Interviewer: The target is an anti-sigma factor antagonist from an unclassified Streptomyces: MSSNVAQENVTDGPDGLVAVTTVTGDLDAGTAPAVYRRALQAISRSPLLVLDLAGTTFCDSSGFNALLRLRRRAEESGGHVALAGPPAQVTRLLTLTGGNVIFPVYSDVAEARAGLLSRAGT

The starting minibinder is: SREKTLEDVLEQVREVLKEEGVDEEVAEEFVEEMREKMDADSRDLKELAEVLEELFKKYLSKIAKDPEQYFEIFVQLLKILEDYAAQ

Modelled complex:
Amino acid sequence: MSSNVAQENVTDGPDGLVAVTTVTGDLDAGTAPAVYRRALQAISRSPLLVLDLAGTTFCDSSGFNALLRLRRRAEESGGHVALAGPPAQVTRLLTLTGGNVIFPVYSDVAEARAGLLSRAGT
Amino acid sequence: SREKTLEDVLEQVREVLKEEGVDEEVAEEFVEEMREKMDADSRDLKELAEVLEELFKKYLSKIAKDPEQYFEIFVQLLKILEDYAAQ
């Protein structure tokens, strides 16, 4: 049980509604289930999700699986998942696999929010 | 329950690649290069994952047809390495 695992925020603004889930610490087998559940609740309110990874230190296979599942759920609702500030480990993997097509990456939450709203407006 | 060897890891990797439809010759090349680059004495997940990343860089276009499949295969192989490192 950890209060540091994830926090859900839904932001309203002139550009639309974007949910934000913040992850602090490891994203692994011990934390990924809770992160997934919180982000899924966020997606139920807005299919445009920013997963804020600026505080994430490590991501294992359980973490990556959670990202894939969240993307699938957001896309089923007509939305998308963007990553804000992922650690170099995550960024490198996405670059290697061409995964930035799967998960748009932005430097911070503000940029990710703007990017998701731009994609949804087109 | 028994401890996995590097050869057990390589066989699991081969199986995943086969199940994902990777050409048999490509899968064998991947596995053989993994055997060559992996330190059989290492249980350091970062070191093991770095080898996996090198292999994906080299074999990227031969392993999968689209980025989502690449990512899914990588995650499955990373799980195998995690289990190996944890014993």
């Amino acid at each position: 049980m950890s209060s540091n695992v994830a926090q859900e925020n839904v932001t309203d603004g002139p550009d639309g509604l974007v949910a934000v889930t913040t992850v602090t610490g490891d994203l692994d087998a011990g934390t990924a289930p809770a992160v997934y559940r919180r982000a899924l609740q966020a997606i139920s309110r807005s299919p445009l999700l920013v997963l804020d990874l600026a505080g994430t230190t490590f991501c294992d296979s359980s973490g990556f699986n959670a990202l894939l599942r969240l993307r699938r759920r957001a896309e089923e609702s007509g939305g998308h998942v963007a990553l804000a500030g992922p650690p170099a480990q995550v960024t490198r993997l996405l670059t290697l696999t061409g995964g930035n097509v799967i998960f748009p990456v932005y430097s911070d939450v503000a940029e990710a929010r703007a990017g998701l709203l731009s994609r949804a407006g087109t | 329950s028994r401890e996995k060897t590097l050869e057990d890891v390589l066989e699991q990797v081969r199986e995943v690649l086969k199940e994902e439809g990777v050409d048999e010759e490509v899968a064998e090349e991947f596995v053989e290069e993994m055997r060559e680059k992996m330190d059989a004495d290492s249980r350091d997940l970062k070191e093991l994952a770095e080898v996996l990343e090198e292999l994906f860089k080299k074999y990227l276009s031969k392993i999968a047809k689209d980025p989502e499949q690449y990512f899914e295969i990588f995650v499955q192989l990373l799980k195998i390495l995690e289990d190996y490192a944890a014993q």

Every structure and binding outcome here comes from computation rather than experiment.

Would the binder's Glu53Asp/Leu78Asn variant bind less well than the starting template?

Designer: Yes, far less well, by prediction. In the template, binder Glu53 on helix 3 forms a salt bridge with target Arg92, and Leu78 on helix 4 rests against target Asp60, Ser61 and Phe64. With a shorter acid and a polar amide in their places, the binder has no reliable placement. Either substitution could be responsible.

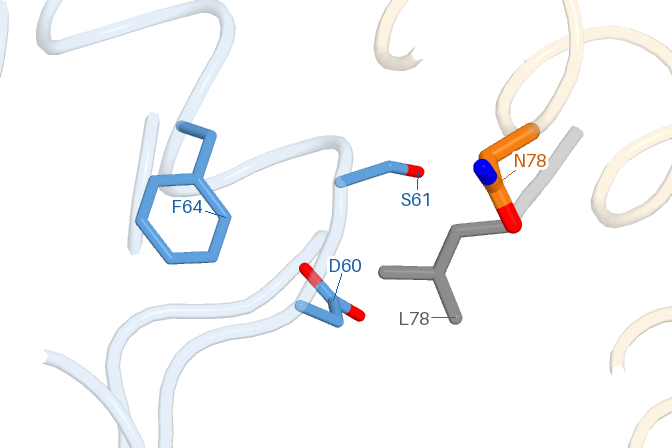
Binder Leu78Asn is shown with target Asp60, Ser61 and Phe64, with the old side chain gray, the new one orange and target residues blue. Here and below, any dashes link polar atoms that lie close in one sampled model; only those that persist from model to model count as bonds in the text.

Interviewer: What is the binding consequence of Pro67Phe/Leu78Lys?

Designer: Greatly reduced predicted binding. Binder Pro67, on helix 4, normally touches target Ile102. This design puts a bulky ring there and a charge where leucine meets target Phe64. No convincing complex emerges, so I cannot separate their effects.

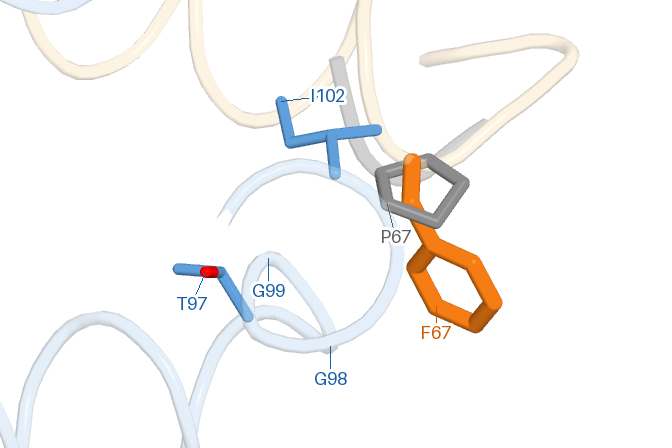
Binder Pro67Phe is shown with target Thr97, Gly98, Gly99 and Ile102.

Interviewer: Leu78Asn alone would impair recognition of the target. True?

Designer: True, predicted recognition is impaired. The asparagine hydrogen-bonds to target Ser61 but gives up leucine's packing, including that against target Phe64. The polar bond apparently cannot repay the lost hydrophobic contact. The drop is smaller than with Glu53Asp included, suggesting that shortening the acid adds harm in that pair. The template stays.

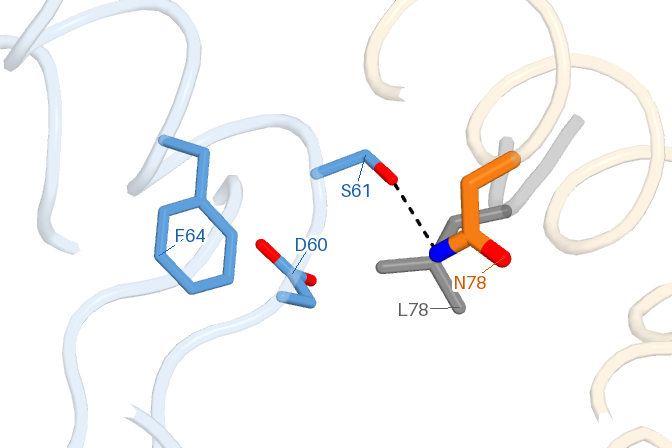
Binder Leu78Asn is shown beside target Asp60, Ser61 and Phe64.

Interviewer: Does Leu60Lys/Glu68Pro reduce affinity?

Designer: No, predicted affinity increases, and this becomes the template. On helix 3, binder position 60 trades packing against target Leu96 for a hydrogen bond to its backbone. On helix 4, Pro68 loses the glutamate's salt bridge to target Arg71 and only grazes that residue and target Ile102. Lysine suits an exposed backbone carbonyl, and proline can suit the start of a helix, so either might help.

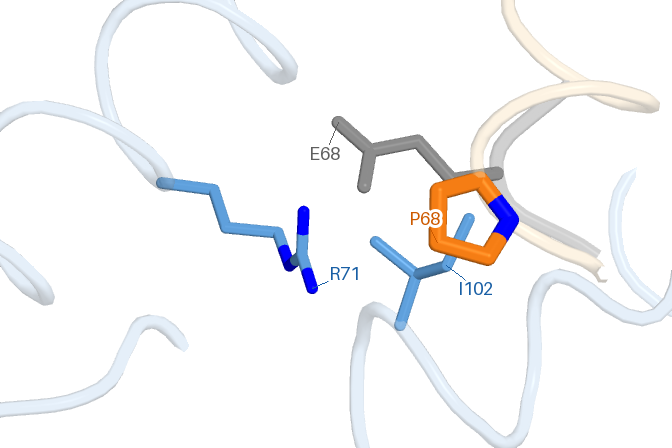
Binder Glu68Pro is shown with target Arg71 and Ile102.

Interviewer: Does Ala49Leu/Pro68Glu bring stronger binding than that new template?

Designer: Yes, stronger binding is predicted, and both substitutions carry forward. Restored binder Glu68 pairs with target Arg71 again and lies against target Ile102. Binder position 49, on helix 3, has no lasting target contact as either residue. The recovered charge pair is a plausible explanation, though an indirect contribution from the leucine remains possible.

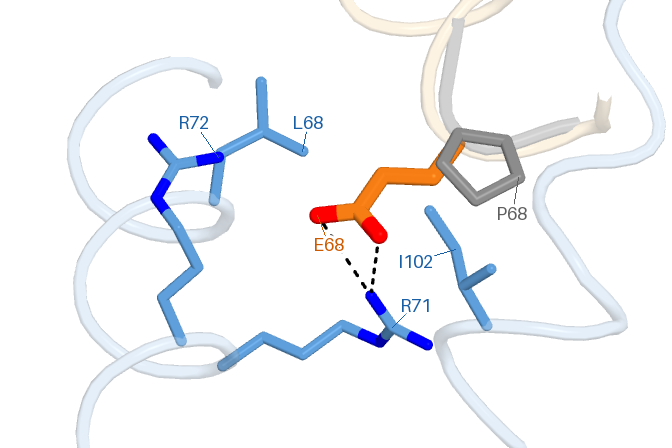
Binder Pro68Glu is shown with target Leu68, Arg71, Arg72 and Ile102.

Interviewer: Does Glu68Gln/Phe71His sacrifice binding strength?

Designer: Yes, a great deal in the prediction, which finds no dependable binding arrangement. Binder Phe71, on helix 4, normally sits among target Phe64, Leu68, Leu93, Leu94, Thr97, Ile102 and Phe103. A smaller, more polar histidine probably suits that oily patch poorly, while glutamine removes the charge facing target Arg71. Both may contribute.

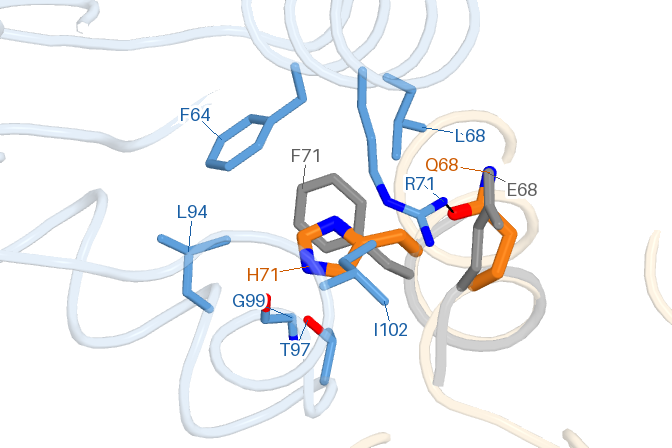
Binder Glu68Gln/Phe71His is shown with target residues including Phe64, Leu68, Arg71 and Ile102.

Interviewer: Would Lys4Leu/Val75Thr bind less well than the template?

Designer: Yes, it is expected to bind less well. Binder position 4, in a loop, makes no consistent target contact either way. On helix 4, Thr75 keeps valine's contacts with target Ser61 and Phe64 and adds Asn65, but binder Phe71 loses target Thr97 and binder Glu72 loses target Leu68. A hydroxyl may be unwelcome beside the aromatic ring, although the loop substitution could also matter.

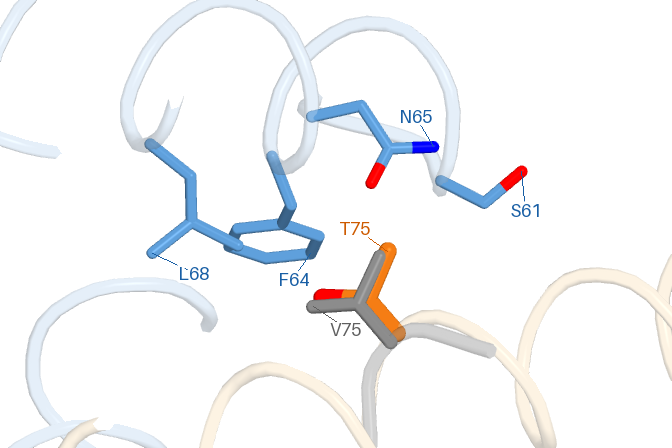
Binder Val75Thr is shown with target Ser61, Phe64, Asn65 and Leu68.

Interviewer: How would you summarise the effect of Lys79Ser/Glu82Gln?

Designer: Reduced binding, as modelled. Both sit on helix 4, where position 79 only brushes target Ser61 before and after. Binder Gln82 keeps the hydrogen bonds to that serine's side chain and backbone, and removes a negative charge beside target Asp60. That looks helpful, so the contacts do not explain the loss.

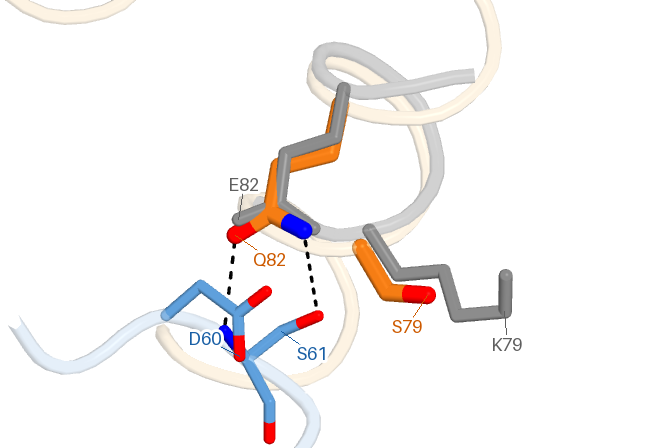
Binder Lys79Ser/Glu82Gln is shown with target Asp60 and Ser61.

Interviewer: Is it true that Glu68Lys/Glu72Asn would impair recognition?

Designer: True, according to the prediction. Binder Lys68 still touches target Ile102, but puts a positive charge beside target Arg71 in place of the salt bridge. One helical turn along, Asn72 hardly reaches target Leu68, which the longer glutamate leans against. Repulsion and looser packing are both plausible costs.

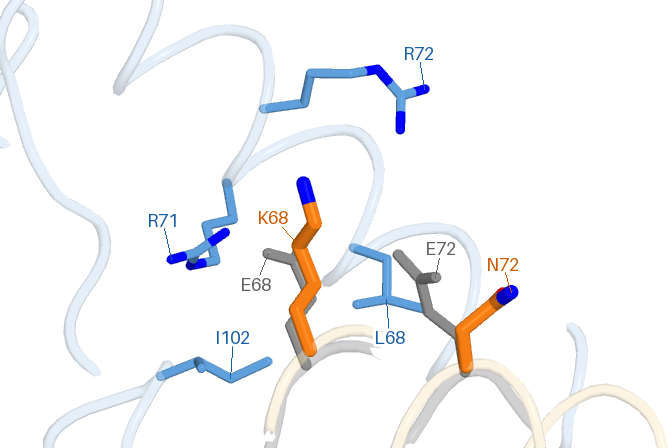
Binder Glu68Lys/Glu72Asn is shown with target Leu68, Arg71, Arg72 and Ile102.

Interviewer: Does Glu72Trp/Glu82His lower the binder's affinity?

Designer: Yes, computed affinity falls sharply, and the binder's position becomes uncertain. Tryptophan may be too bulky beside target Leu68, and histidine may fail to reproduce glutamate's hydrogen bonds with target Ser61. Without a trustworthy complex, both ideas are conjecture.

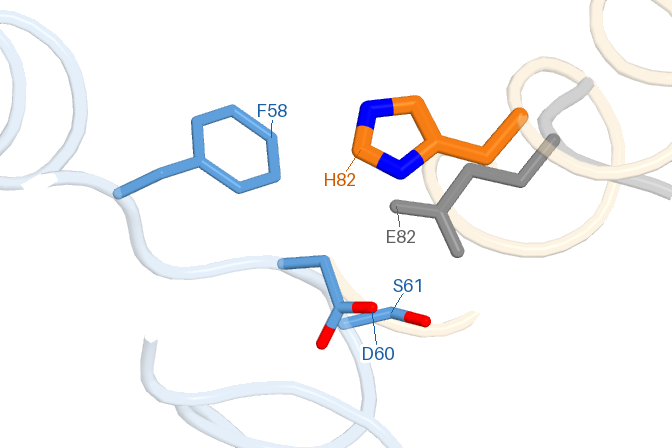
Binder Glu82His is shown with target Phe58, Asp60 and Ser61.

Interviewer: Does Lys60Val/Phe71Leu strengthen binding?

Designer: No, predicted binding weakens. Binder Lys60 has no persistent target contact in this template, and neither does valine. Binder Leu71 still reaches target Leu68, Leu93, Thr97 and Phe103, but loses Phe64, Leu94 and Ile102. That suggests the patch needs the ring's breadth as well as its hydrophobicity, though the leucine is not tested alone.

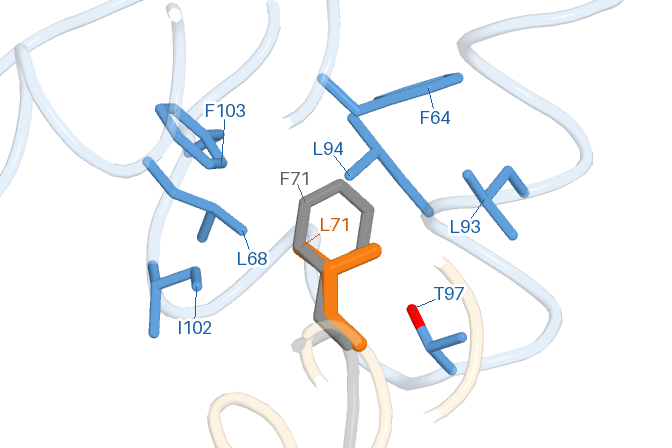
Binder Phe71Leu is shown with target residues including Phe64, Leu93, Leu94 and Ile102.

Interviewer: Does Phe56Asn/Lys57Arg cost any strength?

Designer: No, predicted strength is roughly preserved, and the template stays. On helix 3, Asn56 gains a hydrogen bond to the backbone of target Leu96, where phenylalanine has no stable contact, while Arg57 loses lysine's faint touch on that leucine. Binder Phe71 and Phe74 lose target Leu94 and Leu93, respectively, so gains and losses may cancel.

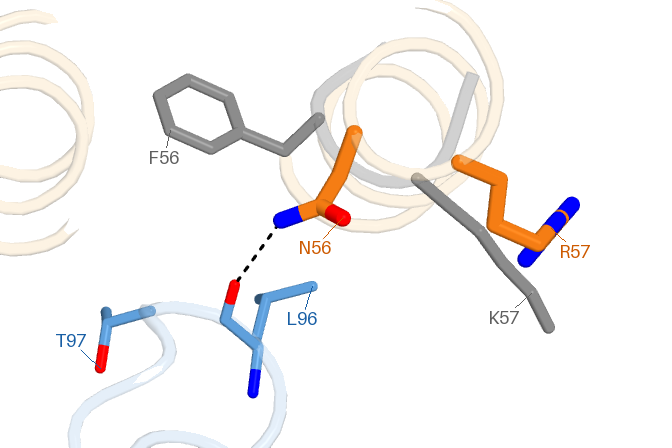
Binder Phe56Asn/Lys57Arg is shown with target Leu96 and Thr97.

Interviewer: Would the Glu53Arg/Leu78Val design bind less well than the template?

Designer: Yes, much less well in the prediction. Binder Arg53 keeps contact with target Leu96 but cannot form the salt bridge to target Arg92. Binder Val78 no longer holds against target Ser61 and Phe64, presumably because it is too short. Either loss could drive the result.

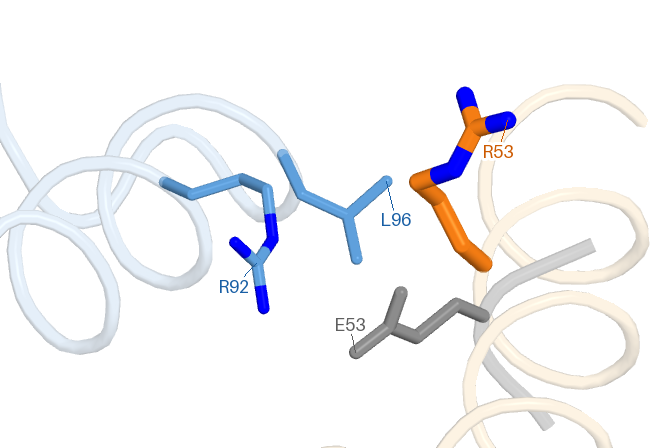
Binder Glu53Arg is shown with target Arg92 and Leu96.

Interviewer: What does Asp66Asn mean for binding?

Designer: Essentially unaltered predicted binding, so it is not carried forward. This binder loop position does not engage the target as either acid or amide, which probably explains why its charge matters little.

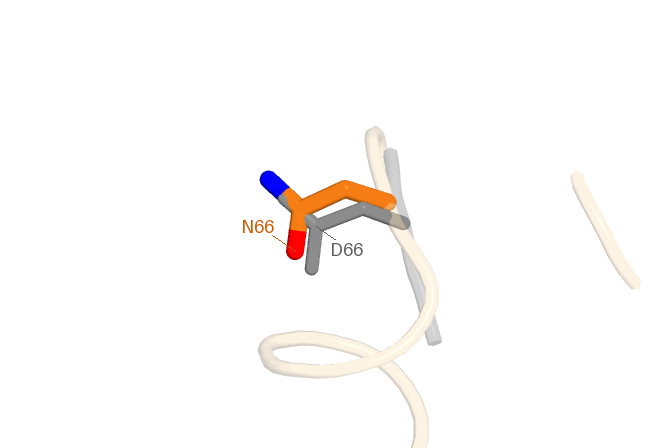
Binder Asp66Asn is shown, with no target residue near enough to draw.

Interviewer: Phe74His/Glu82Leu would impair recognition. True?

Designer: True, severely so by prediction, with no credible docked arrangement. Binder Phe74, on helix 4, normally covers target Leu93, Leu96 and Thr97, and histidine brings polarity to that largely nonpolar surface. Meanwhile, the side chain of binder Leu82 cannot hydrogen-bond to target Ser61. Each looks mismatched, but their shares are unknown.

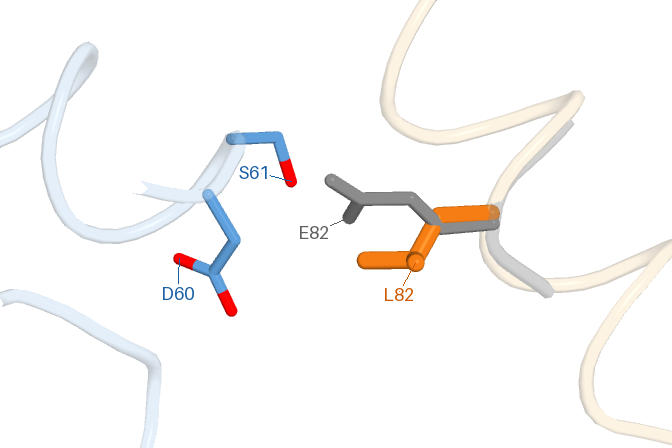
Binder Glu82Leu, overlaid on the template's pose, is shown with target Asp60 and Ser61.

Interviewer: Does Tyr70Trp/Phe74Leu reduce affinity?

Designer: No, modelled affinity seems steady, and the template is unchanged. On helix 4, Trp70 meets target Thr97 as tyrosine does. Binder Leu74 keeps target Leu93 and Thr97 but loses Leu96, while binder Phe56 and Pro67 pick up target Thr97 and Gly98, respectively. A smaller hydrophobe at 74 appears tolerable, at least in this pairing.

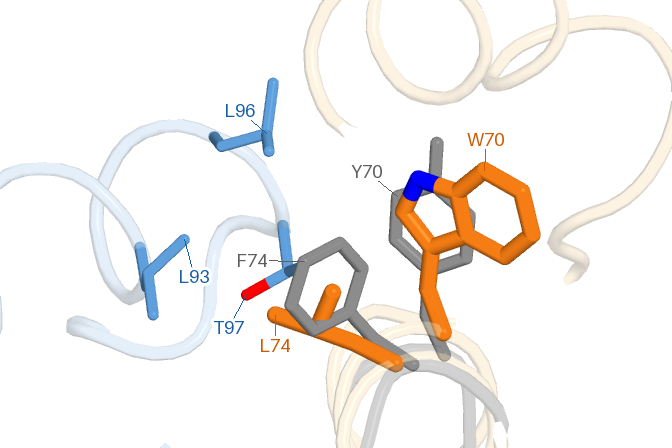
Binder Tyr70Trp/Phe74Leu is shown with target Leu93, Leu96 and Thr97.

Interviewer: Does Tyr70Gly bring about stronger binding?

Designer: Yes, stronger binding is predicted, making this the template. Glycine itself scarcely reaches target Thr97, but binder Phe56 now settles against that threonine, binder Glu53 reaches target Leu93, and binder Lys60 regains its hydrogen bond to the backbone of target Leu96. Removing the ring may let helix 3 sit more snugly against the target.

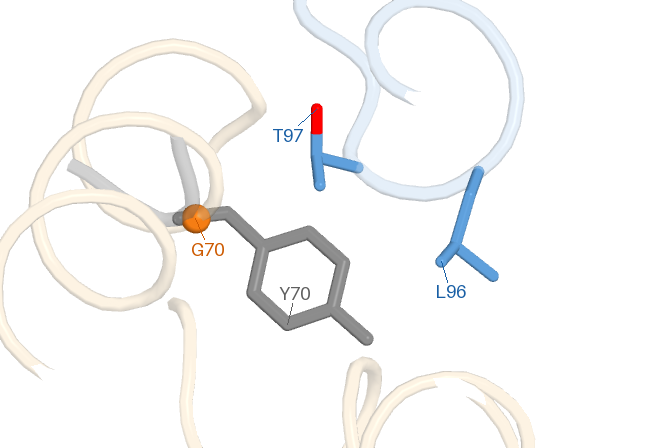
Binder Tyr70Gly is shown with target Leu96 and Thr97.

Interviewer: Does Glu68Asp/Leu78Phe sacrifice strength?

Designer: Yes, predicted strength drops. Binder Asp68 retains the salt bridge to target Arg71 and the contact with Ile102. Binder Phe78 keeps target Ser61 and Phe64 and adds Asp60. The contacts offer no clear explanation, though the shorter acid or larger ring might fit less comfortably.

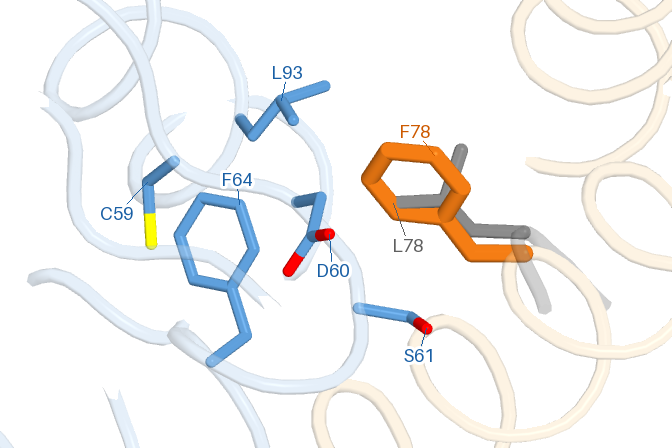
Binder Leu78Phe is shown with target Cys59, Asp60, Ser61, Phe64 and Leu93.

Interviewer: Which design comes out best overall?

Designer: The one carrying Ala49Leu/Leu60Lys/Tyr70Gly. It is predicted to bind far better than the start, with a confidently modelled interface. Its sequence is: SREKTLEDVLEQVREVLKEEGVDEEVAEEFVEEMREKMDADSRDLKELLEVLEELFKKYKSKIAKDPEQGFEIFVQLLKILEDYAAQ

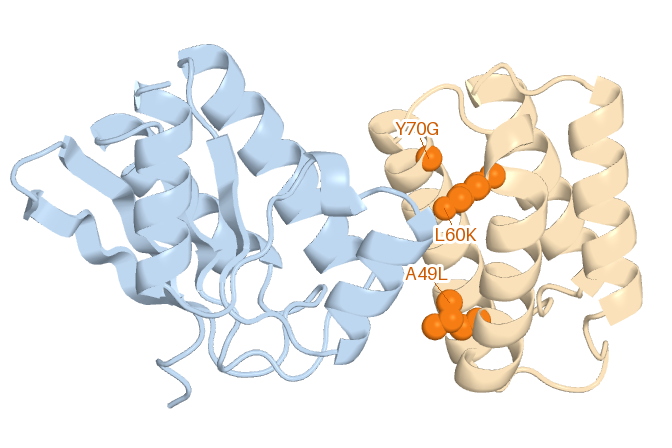
The whole final complex is shown with the target pale blue, the binder pale orange and side chains that differ from the start as orange spheres.

Interviewer: What does this target want from a binder?

Designer: The predictions favor a hydrophobic face on binder helix 4. That means a broad phenylalanine at 71 for the patch around target Phe64, Ile102 and Phe103, a nonpolar residue at 74, valine at 75 and leucine at 78. Around that face, they favor binder Glu53 and Glu68 opposite target Arg92 and Arg71, binder Glu72 against target Leu68 and Arg72, and binder Glu82 hydrogen-bonded to target Ser61. Glycine is preferred to tyrosine at binder position 70, apparently helping binder Phe56 and Lys60 reach target Thr97 and Leu96.

They disfavor designs that put polar groups on the hydrophobic face, set positive charges opposite the target's arginines, resize binder Leu78 or replace binder Glu82. Most of these lessons rest on paired substitutions, so the firmest are those isolated in single ones: keep leucine over asparagine at 78, and make room at 70.